# Swapping residues in an antibody Fv against a DUF423 protein

The target was a DUF423 domain-containing protein from Neoptera.

Target sequence: MSSGEVSGVGSFFNYVLFTNPITTSTTNALFSLTGISSITPKSETRIIQMAPDPLWKLAGNSGYLVKAAGASGALAVILGAYGAHTILPDKEKDEATKRAFQTANTYHSMHSLALLGAPLCRYPALTGGLMSLGIFMFCGTIYYAAVTGDNRLRKLTPVGGTCFILGWLSMVL

Starting heavy chain (HC) and light chain (LC), each numbered sequentially: VH: QVQLQESGAEVMKPGASVKISCKATGYTIILYMTEWMKQRPGGGLEYIGEIFAQQGIIYYNEKFKGKATFTADTSSNTAYMQLSSLTSEDSAVYYCARDDFFGSYWGQGTTLTVSS VL: DIELTQSPATLSVTPGDSVSLSCRASQSVKKALHWYQQKSHEPPRLLIKYTDFLMSGIPSRFSGSGSGTDFTLSINSVETEDFGMYFCGQEKQVVITFGGGTKLEIK

Folding the sequences together gives this model.
């Protein structure tokens, strides 16, 4: 069972969001509209060329969610390595604990990507907050139990799972 | 209105397997942990383990590894515990429960009798 | 595993008496100790969660106290409906463990 998802997505997201035919066609249409000065025939028209906004500017006031996604994703990779070198080889830990850690790490990576997408939503703060709460309460509680053996927080894991469900559903709004 | 309804009493022979069901009403099992307990006559309660059905996250008491197996069917809102290689030591009342921050709800118990 | 030792094993009282049931843990469970009541042919019922939090619908004559390794369930003025088995359970570790129980019976 792999310890987590691969999280190298920058070039892929740039293609999906910016270099696809829809955004390219919109840019070209804007350039076509700048030719309005033909009232005086053959007068020179200066077309203002517009480069597409970079991805990070399009996040707007939700740029903090991209930063959060980056930090969370990095932590997911680090905890995945920790799991592979410390949790999975530990013969004193049962298989259910090892599997739970792997699930938490997979979900941590997956929902870090969901945080990356939250700025695209109608309600970015709601989606980002729910995904972040899900990561802390689902993934964090499982990591905590696996590392410390202290299971006092395990009853929060289902609440975190509910937060994830609500976070995904909030993207539909 | 939260209820846990377990399957009926079972009489089984040594070496057989049995599957006990726990149907939840009033809530969905995907959002909560479902716990399983054993109580022998005259003995105290023993924790067998728990399942979080949403992701199949399972915790077993070491004493019951290989003996108990948890599954869940979210479409029927039912949790299951299978007990394998039955012996007279497995004769007991088995409870499913949801015991968390929001309340404590227990099934009515399933009496298992293992006799030759 | 954390072992819970309950005492006494049996407590015979007259309705109206006040009683205390003891639960001792083999190592500290801080406040993660719960009290259950079980009557014949019924599942256990949670009375008190986290040492002293009285659950909704449980009479105020029940109270809990303690910390660490020593815990007490107190019943002020026992009523006839209170007779039965009482268990403590700890939730500090994944493996939940229970005490052997105290039987509260009519004298």
């Amino acid at each position: 069972m792999s310890s987590g998802e691969v999280s190298g997505v920058g070039s892929f997201f740039n293609y999906v969001l910016f270099t696809n035919p829809i955004t390219t066609s919109t840019t070209n249409a804007l350039f076509s509209l700048t030719g309005i000065s033909s009232i005086t025939p053959k007068s020179e028209t200066r077309i203002i060329q517009m480069a597409p906004d970079p991805l990070w500017k399009l996040a707007g006031n939700s740029g903090y969610l991209v930063k959060a996604a980056g930090a969370s994703g990095a932590l997911a990779v680090i905890l995945g390595a920790y799991g592979a070198h410390t949790i999975l080889p530990d013969k004193e830990k049962d298989e259910a604990t090892k599997r739970a850690f792997q699930t938490a790490n997979t979900y941590h990576s997956m929902h870090s990507l969901a945080l990356l997408g939250a700025p695209l939503c109608r309600y970015p703060a709601l989606t980002g907050g729910l995904m972040s709460l899900g990561i802390f309460m689902f993934c964090g509680t499982i990591y905590y139990a696996a590392v410390t053996g202290d299971n006092r927080l395990r009853k929060l894991t289902p609440v975190g799972g509910t937060c994830f469900i609500l976070g995904w559903l909030s993207m539909v709004l | 209105q939260v209820q846990l309804q377990e399957s009926g009493a079972e009489v089984m022979k040594p070496g057989a397997s049995v599957k006990i069901s726990c149907k939840a009403t009033g809530y969905t099992i995907i959002l909560y942990m479902t716990e399983w307990m054993k109580q022998r006559p005259g003995g105290g309660l023993e924790y067998i383990g728990e399942i979080f059905a949403q992701q199949g996250i399972i915790y077993y008491n070491e004493k019951f590894k290989g003996k108990a197996t948890f599954t869940a069917d979210t479409s029927s809102n039912t949790a299951y515990m299978q007990l394998s290689s039955l012996t007279s030591e497995d004769s007991a009342v088995y409870y499913c429960a949801r015991d968390d921050f929001f309340g404590s709800y227990w099934g009515q118990g399933t009496t298992l009798t293992v006799s030759s | 595993d954390i072992e819970l030792t309950q005492s006494p094993a049996t407590l015979s009282v007259t309705p109206g008496d006040s009683v205390s049931l003891s639960c001792r843990a083999s190592q500290s469970v801080k406040k993660a100790l719960h009290w259950y009541q079980q009557k014949s042919h019924e599942p256990p019922r949670l009375l008190i969660k986290y040492t002293d939090f009285l659950m909704s619908g449980i009479p105020s004559r029940f109270s809990g106290s303690g910390s660490g390794t020593d815990f007490t369930l107190s019943i002020n003025s026992v009523e006839t409906e209170d007779f039965g088995m009482y268990f403590c359970g700890q939730e500090k570790q994944v493996v939940i463990t229970f005490g052997g129980g105290t039987k509260l019976e009519i004298k």

Every structure and binding outcome here came from computation, not measurement.

## Round 1: HC L31R and LC E91D

HC Leu31 grazed target Pro158, Thr162 and Ile165, while LC Glu91 formed salt bridges with target Arg154 and Lys155. Computed for this pair: far weaker binding.

No reliable pose emerged. Arginine may have suited that largely nonpolar patch poorly, though neither swap was tested alone.

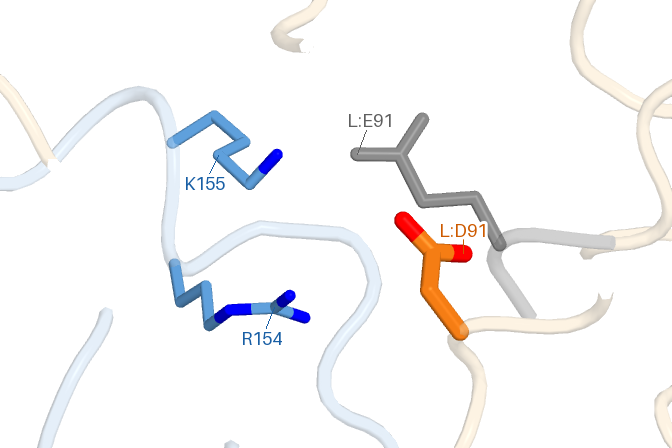
LC E91D beside target Arg154 and Lys155, with the old side chain gray, the new one orange and target residues blue. Dashes in these pictures mark polar contacts in a single prediction; the text goes by what most predictions agree on, which may be fewer bonds.

## Round 2: HC F101I and LC K30I

HC Phe101 rested against target Lys155 and Leu156, and LC Lys30 sat near the similarly charged target Arg152. One would expect this variant to bind about as tightly as the baseline, which stayed in place.

HC Ile101 only brushed Leu156, and LC Ile30 brushed Arg152. Reduced repulsion may have offset lost packing.

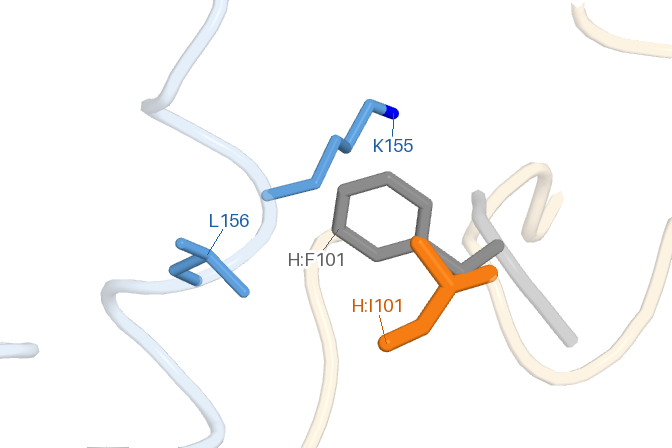
HC F101I with target Lys155 and Leu156.

## Round 3: HC Y32H and HC F101K

These swaps replaced Tyr32, which skimmed target Pro158, and Phe101, which lay against target Lys155 and Leu156. The predicted outcome was a steep decline in binding.

The pose was uncertain, but a new lysine beside Lys155 plausibly brought repulsion that isoleucine had not.

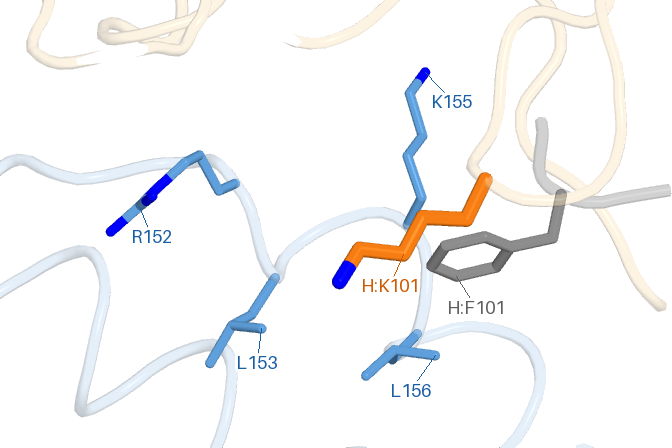
HC F101K with target Arg152, Leu153, Lys155 and Leu156.

## Round 4: HC Y32F and HC D99L

Tyr32 lightly touched target Pro158, and Asp99 made a backbone hydrogen bond with target Lys155. Together, the swaps severely compromised predicted affinity.

No dependable structure resulted. Removing a negative charge near Lys155 was one possible cause.

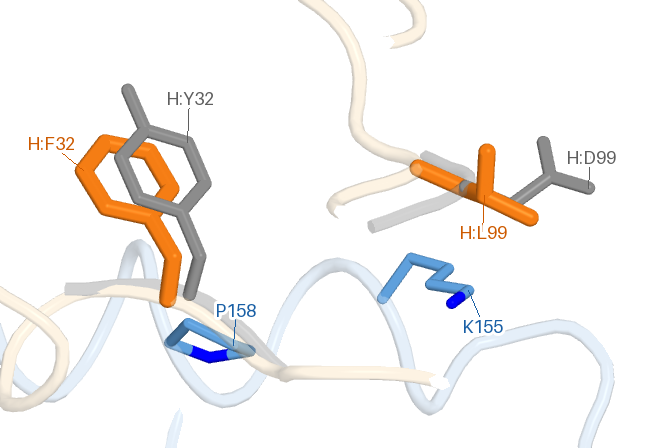
HC D99L and Y32F with target Lys155 and Pro158.

## Round 5: HC I57Q

Ile57 leaned on target Phe138. My read of the prediction: probably a loss in affinity.

The variant could not be placed with confidence. Polar glutamine was presumably a poorer partner for the aromatic ring.

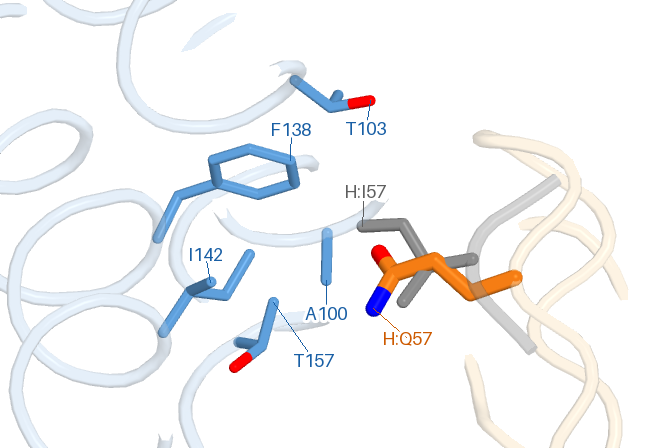
HC I57Q with target Ala100, Thr103, Phe138, Ile142 and Thr157.

## Round 6: HC Q55A and LC E91D

HC Gln55 contacted target Thr103, Tyr107 and Phe138, hydrogen bonding to the tyrosine. LC Glu91 paired with target Arg154 and Lys155. Built from the starting design, this variant was predicted to be the far stronger binder and became the baseline.

Ala55 kept only Phe138, and Asp91 lost the salt bridges. Elsewhere, HC Ile57 eased off Phe138 and HC Lys65 left target Asp94, while HC Tyr59, HC Asp100 and LC Ala32 gained packing with target Ala96, Lys155 and Arg152, respectively. The shorter side chains may have let the antibody settle better, though neither swap could claim the credit alone.

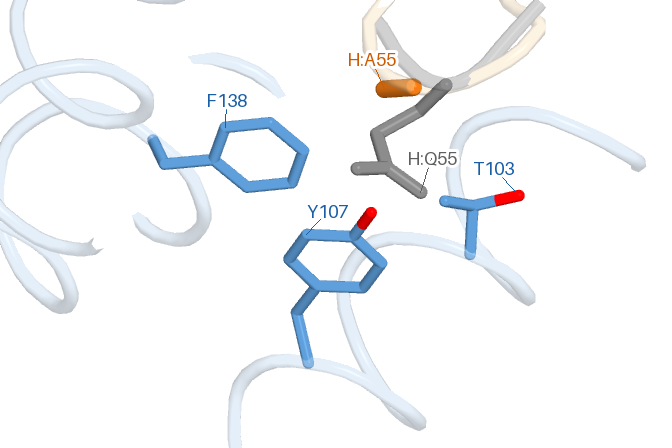
HC Q55A with target Thr103, Tyr107 and Phe138.

## Round 7: LC K92Y and LC Q93E

Lys92 lay against target Asp150 and Arg152, its backbone hydrogen bonded to that of target Asn151. Gln93 made a backbone hydrogen bond with target Arg154. The computed result was weaker binding.

The pose shifted, leaving Tyr92 just grazing Arg152 and Glu93 grazing Arg154. Losing the backbone bonds probably loosened the hold on this target loop.

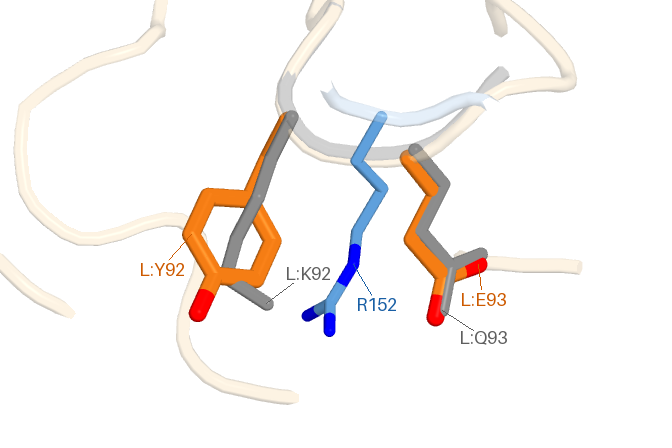
LC K92Y and Q93E near target Arg152, with the old binder laid onto the new pose.

## Round 8: LC Q93E

This time only Gln93, with its backbone bond to target Arg154, changed. One would expect the variant to bind more weakly than the baseline.

Glu93 lost that bond and merely skirted target Gly149, Asn151 and Arg154, while HC Met33 came off target Pro158. Despite the positive residues nearby, an acid here apparently disturbed the fit.

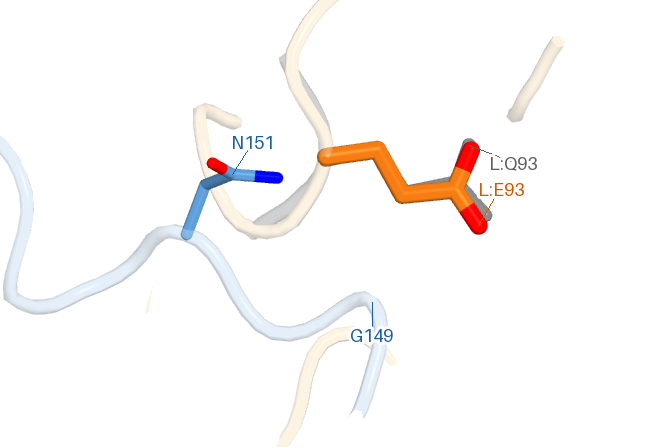
LC Q93E with target Gly149 and Asn151.

## Round 9: HC L31F and HC I57S

The swaps replaced Leu31, loosely touching target Pro158, Thr162 and Ile165, and Ile57, now just reaching target Phe138 and Ile142. The modelled outcome for binding was a decline.

Phe31 packed against Ile165, and Ser57 brushed target Ala100 and Ile142. The pose moved, however, breaking HC Asp99's bond to target Lys155 and HC Tyr59's contact with target Ala96. Such losses may have outweighed the new packing.

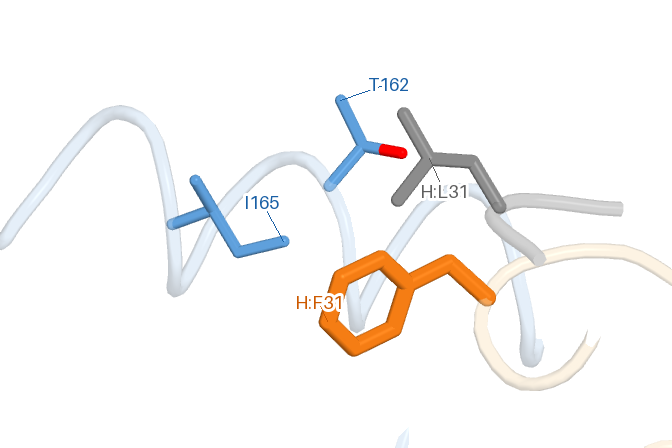
HC L31F with target Thr162 and Ile165.

## Round 10: HC F52E and HC Y59I

Phe52 nestled against target Phe138, Thr157 and Pro158, and Tyr59 against target Ala96. These swaps sharply reduced predicted affinity.

There was no trustworthy pose. Putting a charge into Phe52's mostly hydrophobic site was likely costly, and losing the Tyr59 ring may have contributed.

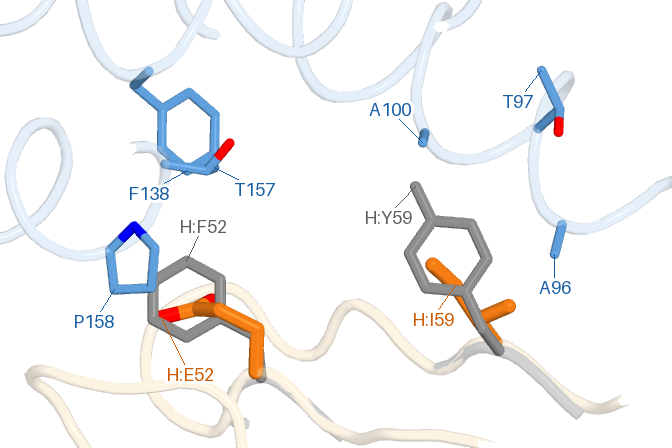
HC F52E and Y59I with target Ala96, Thr97, Ala100, Phe138, Thr157 and Pro158.

## Round 11: LC K31N

Lys31 had no consistent contact with the target. My read of this prediction: probably a gain in affinity. The swap joined the baseline.

Asn31 hydrogen bonded to target Arg152, and neighboring LC Lys30 now packed against that arginine. A short, neutral side chain seemingly offered Arg152 a partner where lysine had offered only like charge.

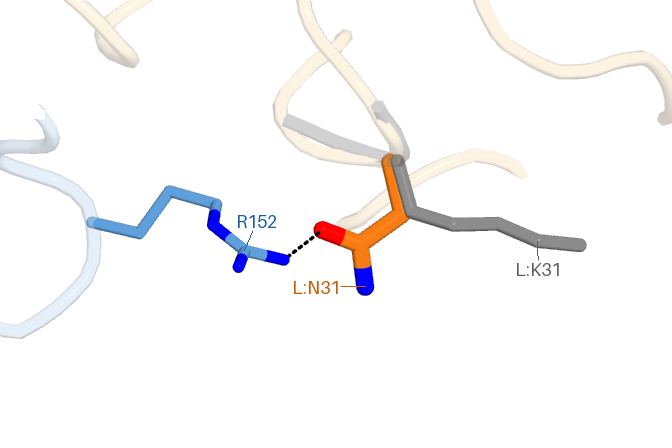
LC K31N with target Arg152.

## Round 12: HC D99W and LC N31Q

HC Asp99 had its backbone bond with target Lys155, and LC Asn31 its hydrogen bond to target Arg152. Built from the new baseline, this variant was modelled as much the weaker binder.

Trp99 scarcely reached Lys155, Gln31 made no stable contact, and HC Asp100 also came away from Lys155. Both positions may have needed short polar side chains, though their effects were not separated.

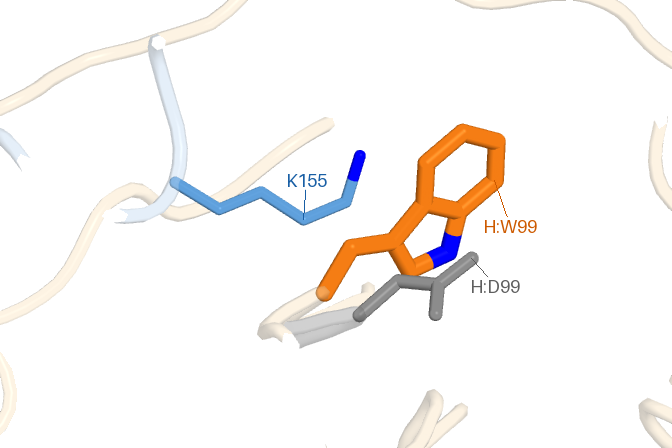
HC D99W with target Lys155.

## Round 13: HC M33F and LC K92Y

HC Met33 contacted target Arg154, Lys155 and Pro158. LC Lys92 lay along target Asp150 and Arg152, bonded backbone to backbone with Asn151. Computed for the pair: tighter binding, so both were carried forward.

Phe33 kept only Pro158, Tyr92 preserved the lysine's contacts, and LC Lys30 lost a salt bridge to target Asp150. The contacts alone did not explain the gain, although aromatic rings often sit well against proline and arginine.

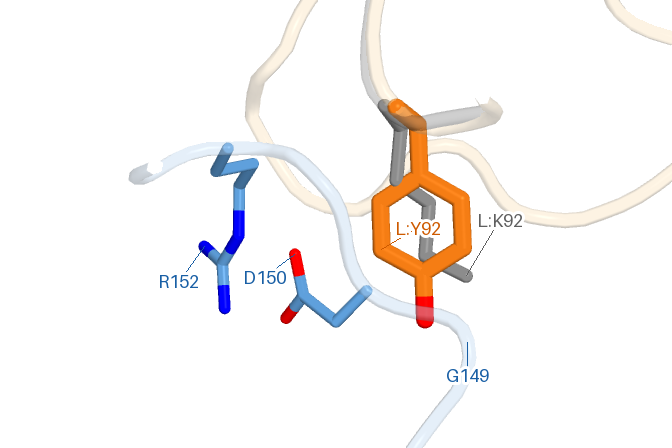
LC K92Y with target Gly149, Asp150 and Arg152.

## Round 14: LC Y92F and LC Q93K

Tyr92 held target Asp150, Asn151 and Arg152, while Gln93 had its backbone bond with target Arg154. One would expect roughly unchanged binding from this variant, and the baseline was kept.

Phe92 and Lys93 reproduced those contacts. This suggested that the tyrosine hydroxyl was dispensable and that the backbone bond tolerated lysine better than glutamate.

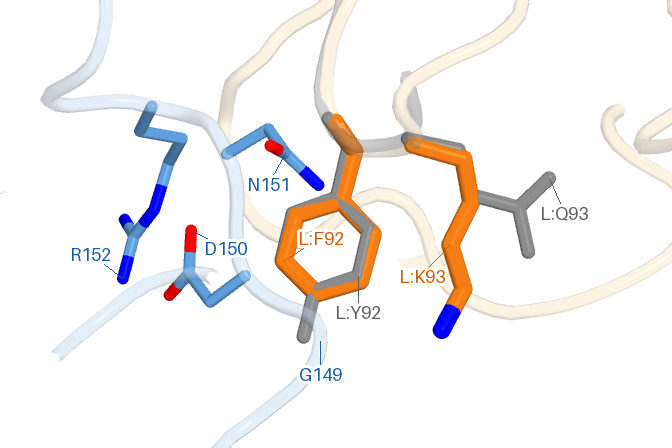
LC Y92F and Q93K with target Gly149, Asp150, Asn151 and Arg152.

## Round 15: HC I58F and LC A32E

These changes replaced HC Ile58, which skimmed target Ala96 and Arg99, and LC Ala32, which sat against target Arg152. The predicted outcome was a large drop in binding.

Phe58 gained packing with Arg99, but Glu32 and LC Lys30 both lost theirs with Arg152. Glutamate may have been too big for alanine's spot, despite its complementary charge.

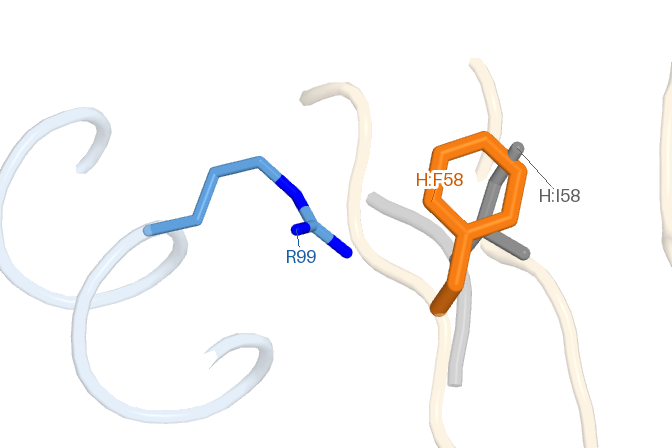
HC I58F with target Arg99.

## Round 16: HC Y59S and LC N31Y

HC Tyr59 rested on target Ala96, and LC Asn31 hydrogen bonded to target Arg152. The swaps badly compromised modelled affinity.

The pose shifted, and neither new residue kept a steady contact. Serine was probably too short to reach Ala96, and tyrosine too bulky to copy asparagine's bond.

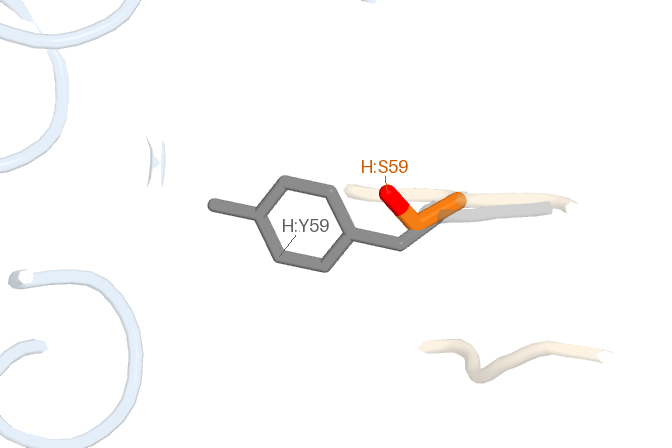
HC Y59S with the old binder laid onto the new pose and no target residue close enough to draw.

## Round 17: HC L31V and HC Q54G

Leu31 grazed target Pro158, Thr162 and Ile165, while Gln54 packed against target Gly161 and hydrogen bonded to its backbone. My read of the computation: probably a loss in affinity.

Val31 settled on Thr162, but Gly54 only brushed target Tyr107, and LC Gln93 lost its bond to target Arg154. The missing hydrogen bonds likely cost more than valine supplied.

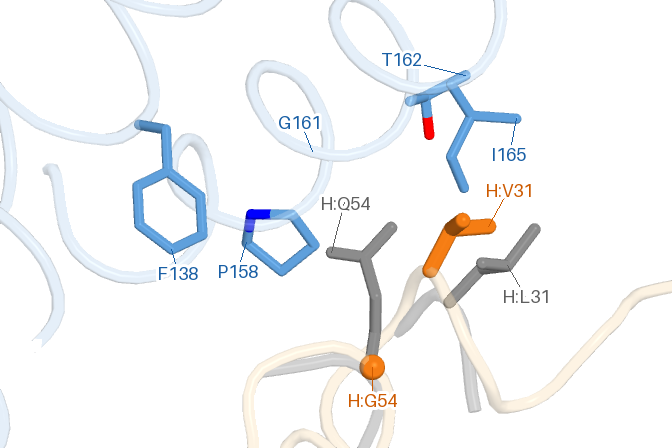
HC Q54G and L31V with target Phe138, Pro158, Gly161, Thr162 and Ile165.

## The final design

The best design came from round 13 and carried HC M33F and Q55A with LC K31N, E91D and K92Y. It was predicted to bind far better than the start, with a confidently modelled interface.

Final sequences: VH: QVQLQESGAEVMKPGASVKISCKATGYTIILYFTEWMKQRPGGGLEYIGEIFAQAGIIYYNEKFKGKATFTADTSSNTAYMQLSSLTSEDSAVYYCARDDFFGSYWGQGTTLTVSS VL: DIELTQSPATLSVTPGDSVSLSCRASQSVKNALHWYQQKSHEPPRLLIKYTDFLMSGIPSRFSGSGSGTDFTLSINSVETEDFGMYFCGQDYQVVITFGGGTKLEIK

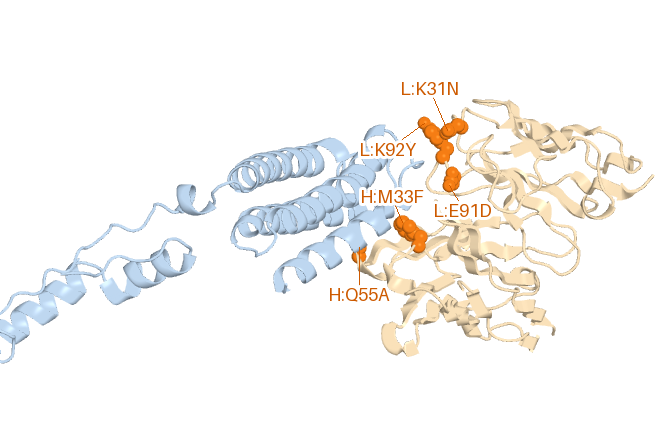
The final complex, with the target pale blue, the binder pale orange and the changed side chains as orange spheres.

## What this target wants

Along the target's positively charged stretch from Arg152 to Lys155, the predictions favored well-placed polar partners. HC Glu35 and Asp99 engaged Lys155, HC Glu50 paired with Arg154, and LC Gln93 and Val94 held Arg154 through backbone bonds. Around Arg152, the preference was for asparagine at LC 31, a small residue at LC 32 and an aromatic ring at LC 92.

On the target's helices, they favored HC Phe33 and Phe52 against Pro158, small HC Ala55 and nonpolar Ile57 near Phe138, HC Tyr59 on Ala96, and HC Gln54 bonding to Gly161. HC 101, beside target Leu156, seemed best kept hydrophobic.

The predictions argued against charges at HC 31, 52 and 101, bulky replacements for HC Asp99 or LC Asn31, and glutamate at LC 32 or 93, however inviting the nearby arginines looked. Only HC I57Q, LC Q93E and LC K31N were tested alone, so the other preferences remained more tentative.